Student: The target is bacterial acyl carrier protein: MVFDKVKQIIAEELSIEAEDIKLESKLQEDLGADSLDAVEIIMAIEEEFDIEIDDNEVVKIKTVKNIVDYIEQTK

The starting antibody Fv is: VH: QVQLQESGPGLVKPSQTLSLTCSFSGFSLSMASIGVGWIRQPSGKGLEWLAHIYRDDDKYYNPSLKSRLTISKDTSKNQVSLKITSVTAADTAVYFCARGRKRAAAFDSWGQGTLVTVSS VL: DIQMTQSTSSLSASVGDRVTITCRASQSVGRLLNWYQQKPGKAVKLLIYWYSFLASGVPSRFSGSGSGTDYTLTISSLQQEDFATYFCQQGYSTPLTFGQGTKLEIK

The predicted pose of the binder on its target:
């Protein structure tokens, strides 16, 4: 559920196939996001889930799992 | 490597239409969050955003000039164009094109700029 | 329209100084605040996006902070190559607007 929505957001933002995205995927090293791509993804996540991610948490986000875990902990 | 280059007429007479072309490489308008915008700078002055365009013909214009501006794209040529009608001396400026990022609302790569002089 | 004000138009400093440039928005811009560097004869360069994040290739002596309407760009130890004009820009709503610029000059 959360992972499925996060996966679709990332796929759209990076123009890649959703089936290529795994929880352990690293946004930059595995999925090719640059730092602005990562910010675009985080802002799309904030919009989808109606949350605000603190700056000190944004810098810790490296993997898809980090995003999913943050969302699940905030609910 | 992302590069953008402006091309324009250099000199335009008052009341004519100014046409500018941005040719870019190292990216395409294939992603919905990537766009191209136009910013100008009169001599010794600040920066003024004019317009930007994204993949799905999402177009945004500065309302102070909106009736005179037309932005368009040719994705097959990696080009974005801007037209400004009915120019006056107030339109004399260096014109930049830049790659825009939709959610950050930032311009992360800029051309070198092209000077356009409106001379009567 | 959101007005962006850089209250200092010109600032003199020496190499090694800590320099702070301020930017005030006429209303909250929700952290959508970017900083640019402009040098004569060179392309404009994005330094900071989303108020505090460094753009690729920008030295760590640059930092951004702020919230709501008040934002700052800080250069922790000024270098010779940092003498330039600095602009803030809000991305919260169209028209996208820039501050008037702060010119940083060598003392």
């Amino acid at each position: 559920m959360v992972f499925d929505k996060v996966k679709q957001i990332i796929a759209e933002e990076l123009s890649i196939e959703a089936e290529d995205i795994k929880l352990e995927s690293k946004l930059q090293e595995d999925l090719g996001a640059d730092s602005l791509d990562a910010v675009e993804i985080i802002m799309a996540i904030e919009e989808e889930f109606d949350i605000e991610i603190d700056d000190n948490e944004v810098v810790k986000i490296k993997t898809v799992k980090n995003i999913v875990d943050y969302i699940e902990q905030t609910k | 490597q992302v590069q953008l280059q402006e091309s324009g007429p250099g000199l335009v007479k008052p009341s004519q239409t100014l046409s500018l072309t941005c040719s870019f490489s190292g990216f395409s308008l294939s992603m919905a969050s990537i766009g191209v915008g136009w910013i100008r700078q009169p001599s010794g002055k600040g920066l003024e955003w004019l317009a930007h365009i994204y993949r799905d013909d999402d177009k945004y214009y500065n309302p102070s000039l909106k009736s005179r501006l037309t932005i368009s794209k040719d994705t097959s040529k990696n080009q974005v164009s801007l037209k400004i009608t009915s120019v006056t001396a107030a339109d004399t400026a260096v014109y930049f094109c830049a790659r825009g990022r939709k959610r950050a609302a930032a311009f992360d790569s800029w051309g070198q700029g092209t000077l356009v002089t409106v001379s009567s | 329209d959101i007005q962006m004000t850089q209250s200092t138009s010109s600032l003199s400093a020496s190499v090694g100084d800590r320099v702070t440039i301020t930017c005030r928005a006429s209303q909250s811009v929700g952290r959508l605040l970017n900083w640019y560097q402009q040098k004569p004869g060179k392309a404009v360069k994005l330094l900071i996006y989303w108020y505090s994040f460094l753009a690729s290739g920008v030295p760590s002596r640059f930092s951004g902070s702020g919230s709501g309407t008040d934002y700052t760009l800080t250069i922790s130890s000024l270098q010779q190559e940092d003498f330039a004009t600095y602009f803030c820009q809000q991305g919260y709503s169209t028209p996208l607007t820039f501050g008037q610029g702060t010119k940083l000059e060598i003392k």

Where do they meet?

Tutor: On an acidic, mostly helical surface with a hydrophobic patch formed by Leu36, Val39, Met43 and Val58. Target residues carry no prefix; H: and L: mark the antibody's heavy and light chains, each numbered sequentially. Nothing here is measured: all structures and binding effects are model predictions.

Student: Each candidate is compared with the best design so far, the reference. What do H:S33V, H:R99W and H:R101K do?

Tutor: H:Ser33 grazes Glu13 and Glu40, H:Arg99 has no steady contact, and H:Arg101 salt-bridges Asp37 while lying against Leu36 and Glu40. Predicted affinity decreases sharply. No reliable pose emerges, so contacts cannot explain why.

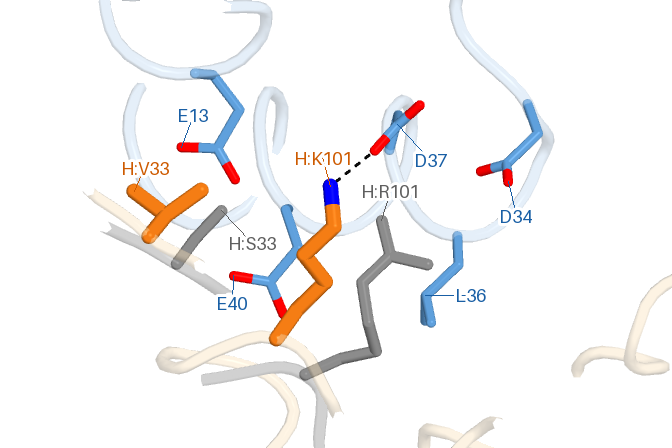
H:R101K and H:S33V near Glu13, Asp37 and Glu40, with old side chains gray, new ones orange and target residues blue. These views use one predicted model apiece and draw its polar contacts as dashes; the text follows the consensus of the predictions, so the two can differ.

Student: And L:L32G, L:Y49R and L:Y51V?

Tutor: L:Leu32 brushes Met43, framework residue L:Tyr49 hydrogen-bonds Ser35 and covers Leu36 and Val39, and L:Tyr51 hydrogen-bonds Asp55. This candidate underperforms in silico. Its placement is uncertain, though arginine plausibly suits the hydrophobic patch poorly.

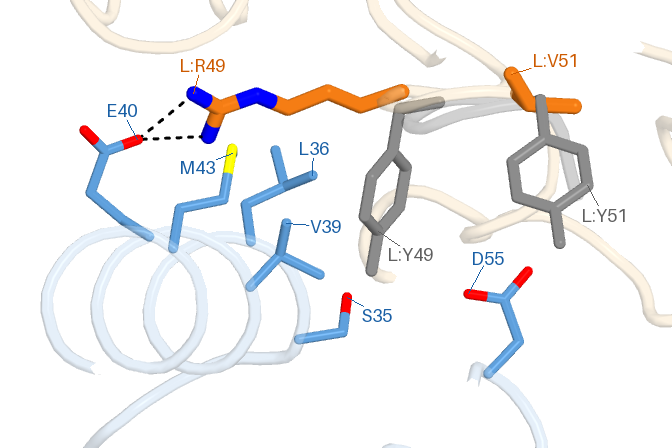
L:Y49R and L:Y51V near Ser35, Leu36, Val39 and Asp55.

Student: What about H:A105G with L:Y49T?

Tutor: H:Ala105, in CDR-H3, has no stable partner; L:Tyr49 touches Ser35, Leu36 and Val39. The predicted effect is positive, making this the reference. L:Thr49 keeps only Leu36, H:Gly105 gains nothing, and the L:Leu54 backbone now bonds to Ser35, perhaps compensating for the tyrosine. Neither replacement is tested alone.

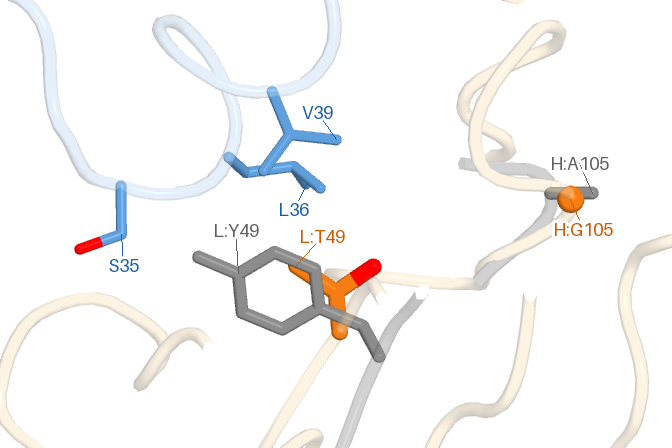
L:Y49T and H:A105G with Ser35, Leu36 and Val39.

Student: How do L:R31H, L:W50I and L:S56Y fare?

Tutor: L:Arg31 in CDR-L1 salt-bridges Asp55; in CDR-L2, L:Trp50 rests on Val39 and Val58, and L:Ser56 skims Asp34. Predicted affinity increases, and all three carry forward. L:Ile50 meets Met43, while the other two lack steady contacts. Some light-chain contacts disappear, but H:Ser30 bonds to Ser15 and H:Ala32 pairs backbones with Glu12. The benefit may come indirectly, through better seating of CDR-H1.

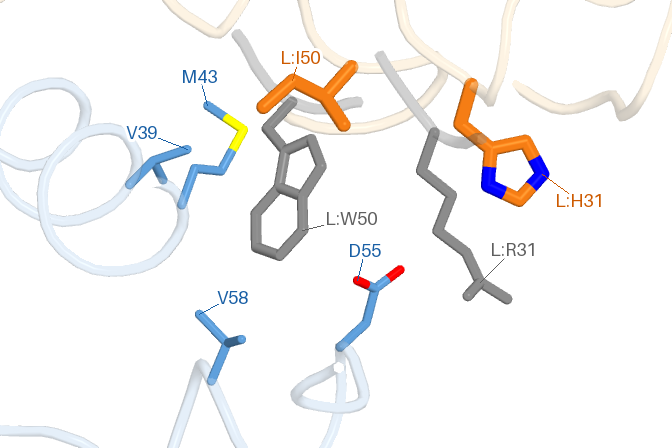
L:W50I and L:R31H near Val39, Met43, Asp55 and Val58.

Student: What happens with H:S30G, H:S33L and H:R101K?

Tutor: H:Ser30 hydrogen-bonds Ser15, H:Ser33 hydrogen-bonds Glu13, and H:Arg101 bridges Asp34 and Asp37. The set is predicted to be very harmful. Lysine keeps both bridges and glycine reaches Ser15 through its backbone, but leucine trades the hydrogen bond for packing against Glu13 and Asp37, and H:Ala32 disengages. A greasy side chain among carboxylates may unseat the loop.

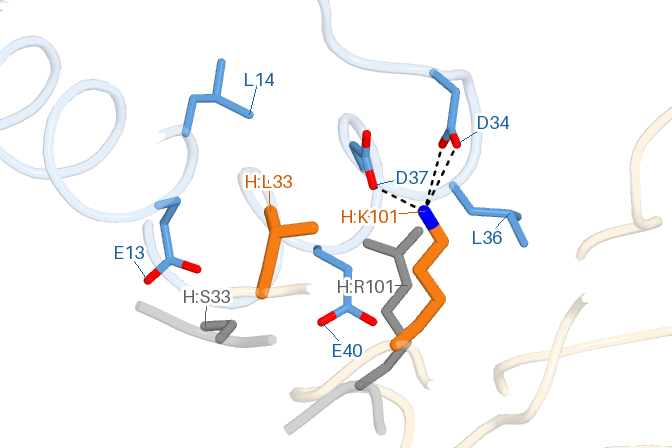
H:R101K and H:S33L near Glu13, Asp34 and Asp37.

Student: And H:S33E, H:R103N and L:F53P?

Tutor: H:Ser33 bonds to Glu13, H:Arg103 bridges Glu13 and Glu47, and L:Phe53 lies across Ser35, Leu36 and Val39. Predicted affinity decreases steeply. There is no dependable pose, but removing a positive charge and adding a negative one probably clashes with this acidic surface.

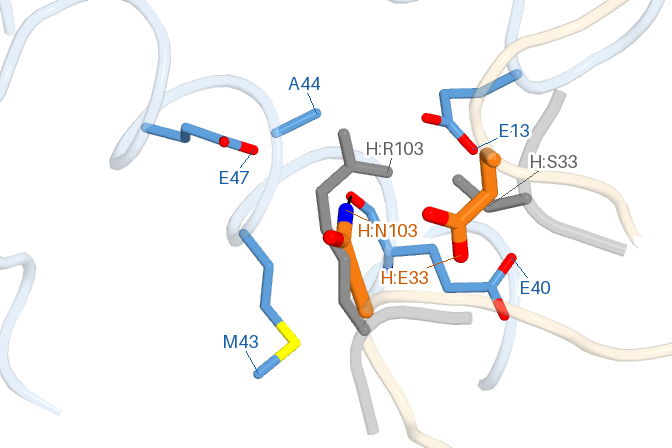
H:R103N and H:S33E near Glu13, Glu40 and Glu47.

Student: What about H:R55I, H:A104G and L:F53E?

Tutor: H:Arg55 in CDR-H2 salt-bridges Glu12, the H:Ala104 backbone bonds to Glu40, and L:Phe53 covers Leu36 and Val39. The predicted effect is strongly negative. With the complex unresolved, the lost cation and a carboxylate beside hydrophobic residues are only suspects.

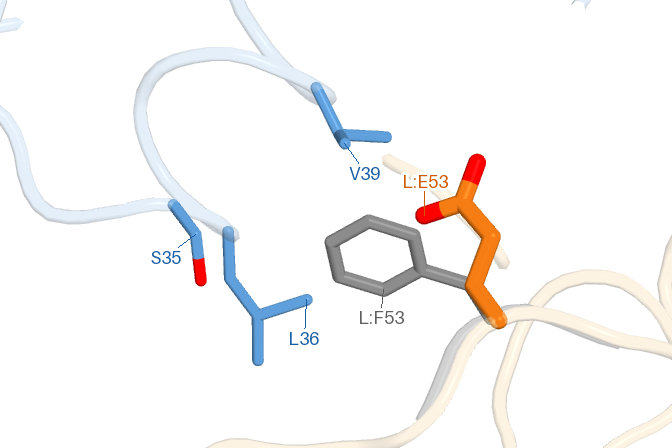
L:F53E overlaid on the reference pose, near Ser35, Leu36 and Val39.

Student: How about H:M31T, H:K102S and L:I50W?

Tutor: H:Met31 sits against Glu13 and Leu14, H:Lys102 grazes Glu40, and L:Ile50 touches Met43. The candidate underperforms in silico. Tryptophan reaches Val39, Asp55 and Val58, and serine still grazes Glu40. Threonine bonds to Ser15, but H:Ser30 and H:Ala32 lose their hydrogen bonds, so CDR-H1 losses may outweigh the light-chain gains.

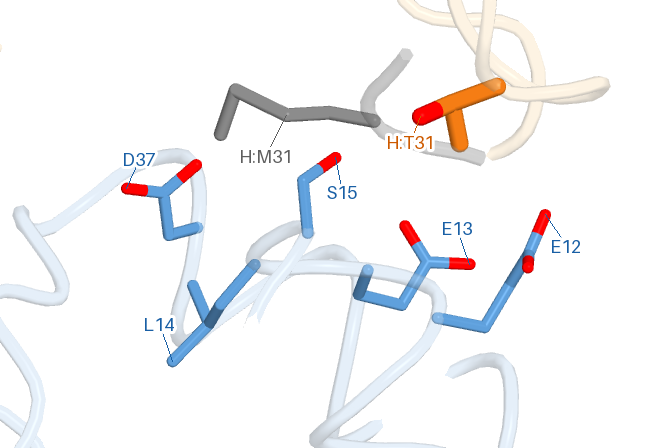
H:M31T near Glu12, Glu13, Leu14 and Ser15.

Student: And H:M31T and H:K102S with H:R55K?

Tutor: The first two start from those same contacts, and H:Arg55 bridges Glu12. Predicted affinity decreases greatly. Threonine touches Glu13 and bonds to Ser15, but H:Lys55 finds no steady partner and H:Ala32 lets go. Charge alone seems insufficient to hold Glu12.

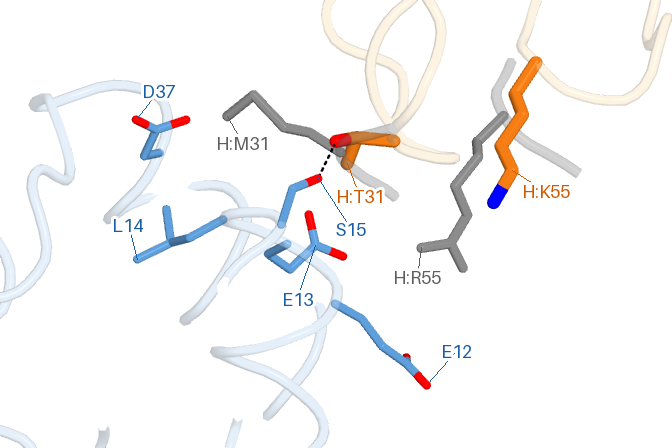
H:M31T and H:R55K near Glu12, Glu13 and Ser15.

Student: What do H:S33R, H:R55L and L:Y51K give?

Tutor: The original residues pair with Glu13, Glu12 and Asp55, respectively. This is predicted to be very harmful. H:Arg33 bridges Asp37 and L:Lys51 bridges Asp55, yet the Glu12 bridge goes, along with the H:Ser30 and H:Ala32 hydrogen bonds. New charge pairs apparently cannot replace that network.

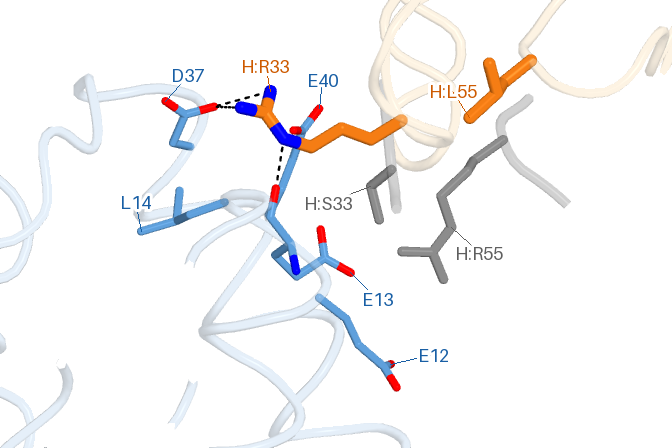
H:S33R and H:R55L near Glu12, Glu13 and Asp37.

Student: And H:S33Y, L:I50Y and L:Y51L?

Tutor: H:Ser33 bonds to Glu13, L:Ile50 contacts Met43, and L:Tyr51 bonds to Asp55. The candidate underperforms badly in silico and has no trustworthy pose. Tyrosine may crowd the space that serine fits.

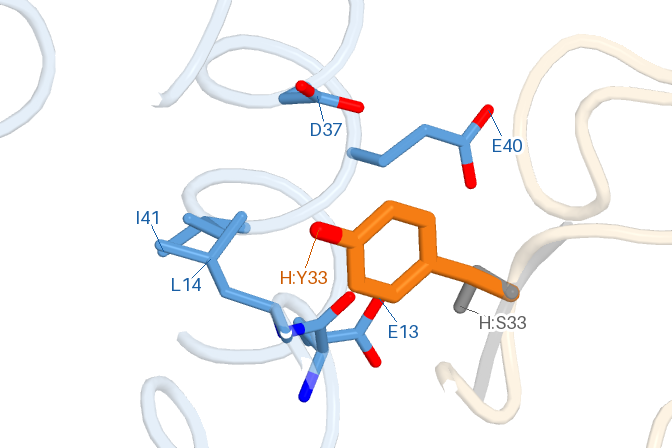
H:S33Y overlaid on the reference pose, near Glu13, Asp37 and Glu40.

Student: What about H:S30H, H:M31V and H:R101K?

Tutor: H:Ser30 bonds to Ser15, H:Met31 leans on Glu13 and Leu14, and H:Arg101 bridges Asp34 and Asp37. The predicted effect is strongly negative. Disruption of CDR-H1 is plausible, but no settled structure shows it.

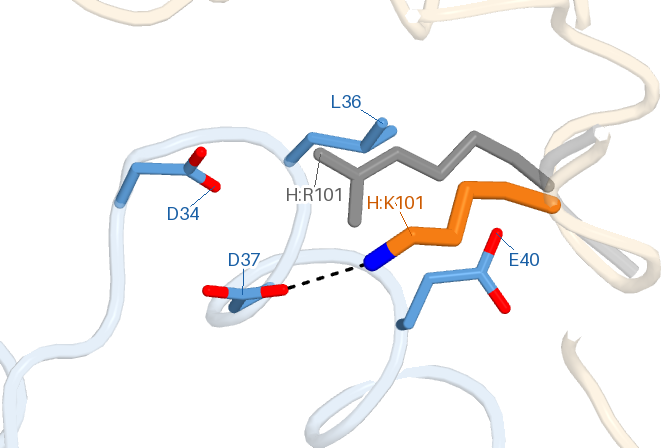
H:R101K near Asp34, Leu36, Asp37 and Glu40.

Student: How do H:A104L, L:T49W and L:I50W fare?

Tutor: H:Ala104 offers only its backbone bond to Glu40, L:Thr49 hardly reaches Leu36, and L:Ile50 touches Met43. Predicted affinity increases greatly, and this becomes the reference. H:Leu104 keeps the bond and adds packing against Leu36, Glu40 and Met43. L:Trp49 covers Ser35, Leu36 and Val39, while L:Trp50 covers Val39, Asp55 and Val58. H:Lys102 and H:Arg103 gain bonds to Glu40, although L:Tyr51 loses its bond to Asp55. Together, the larger side chains probably bury the hydrophobic patch more fully.

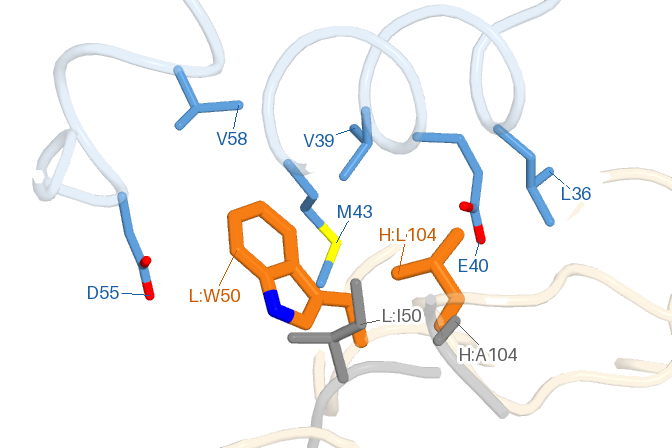
H:A104L and L:I50W near Leu36, Val39, Met43 and Val58.

Student: And H:L104V with L:W49Y?

Tutor: H:Leu104 contacts Leu36, Glu40 and Met43; L:Trp49 contacts Ser35, Leu36 and Val39. The pair is predicted to be harmful. Valine falls short of Met43, and H:Lys102 loses its Glu40 bond. Tyrosine keeps Leu36 and Val39 and hydrogen-bonds Ser35, suggesting that coverage matters more here than an extra polar bond.

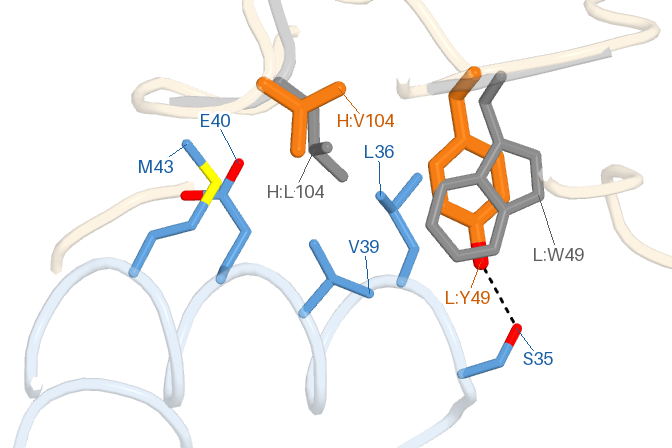
H:L104V and L:W49Y near Ser35, Leu36, Val39 and Met43.

Student: What about H:I34L, H:R103S and L:Y51F?

Tutor: H:Ile34 just brushes Asp37, as L:Tyr51 does Asp55, whereas H:Arg103 bridges Glu13, Glu40 and Glu47. Predicted affinity decreases sharply. No convincing pose forms; losing the arginine is the likeliest cause, though it is not isolated.

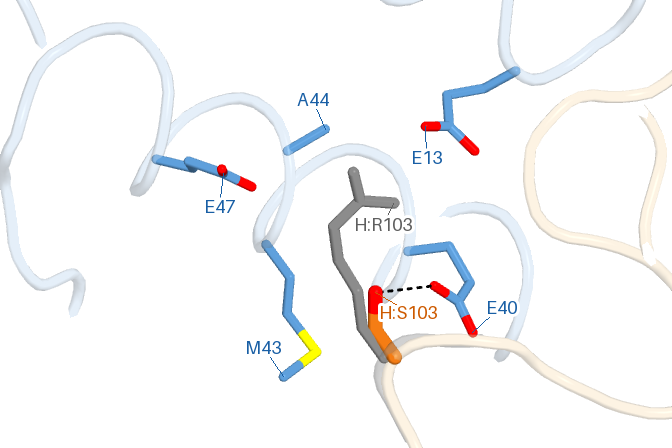
H:R103S near Glu13, Glu40 and Glu47.

Student: Which design is best overall?

Tutor: The one carrying H:A104L, H:A105G, L:R31H, L:Y49W and L:S56Y, with L:Trp50 restored. It far outperforms the start in silico, with a confidently predicted interface: VH: QVQLQESGPGLVKPSQTLSLTCSFSGFSLSMASIGVGWIRQPSGKGLEWLAHIYRDDDKYYNPSLKSRLTISKDTSKNQVSLKITSVTAADTAVYFCARGRKRLGAFDSWGQGTLVTVSS VL: DIQMTQSTSSLSASVGDRVTITCRASQSVGHLLNWYQQKPGKAVKLLIWWYSFLAYGVPSRFSGSGSGTDYTLTISSLQQEDFATYFCQQGYSTPLTFGQGTKLEIK

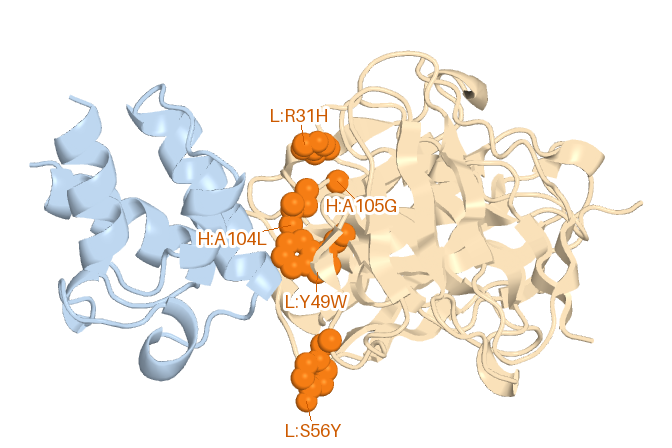
The final complex, with the target pale blue, the binder pale orange and side chains differing from the start as orange spheres.

Student: So what does this target want from a binder?

Tutor: The predictions favor large hydrophobic side chains over Leu36, Val39, Met43 and Val58, supplied by H:Leu104, L:Trp49 and L:Trp50. Around that patch they favor well-placed arginines: H:Arg55 for Glu12, H:Arg101 for Asp34 and Asp37, and H:Arg103 for Glu13, Glu40 and Glu47. They also favor CDR-H1 lying closely along Glu12 to Ser15, using small polar H:Ser30 and H:Ser33, the packing of H:Met31 and the backbone of H:Ala32.

They disfavor candidates that enlarge H:Ser33, shorten H:Met31, replace those arginines or add acidic residues at the interface. Because the replacements come in groups, each single-position preference remains an inference.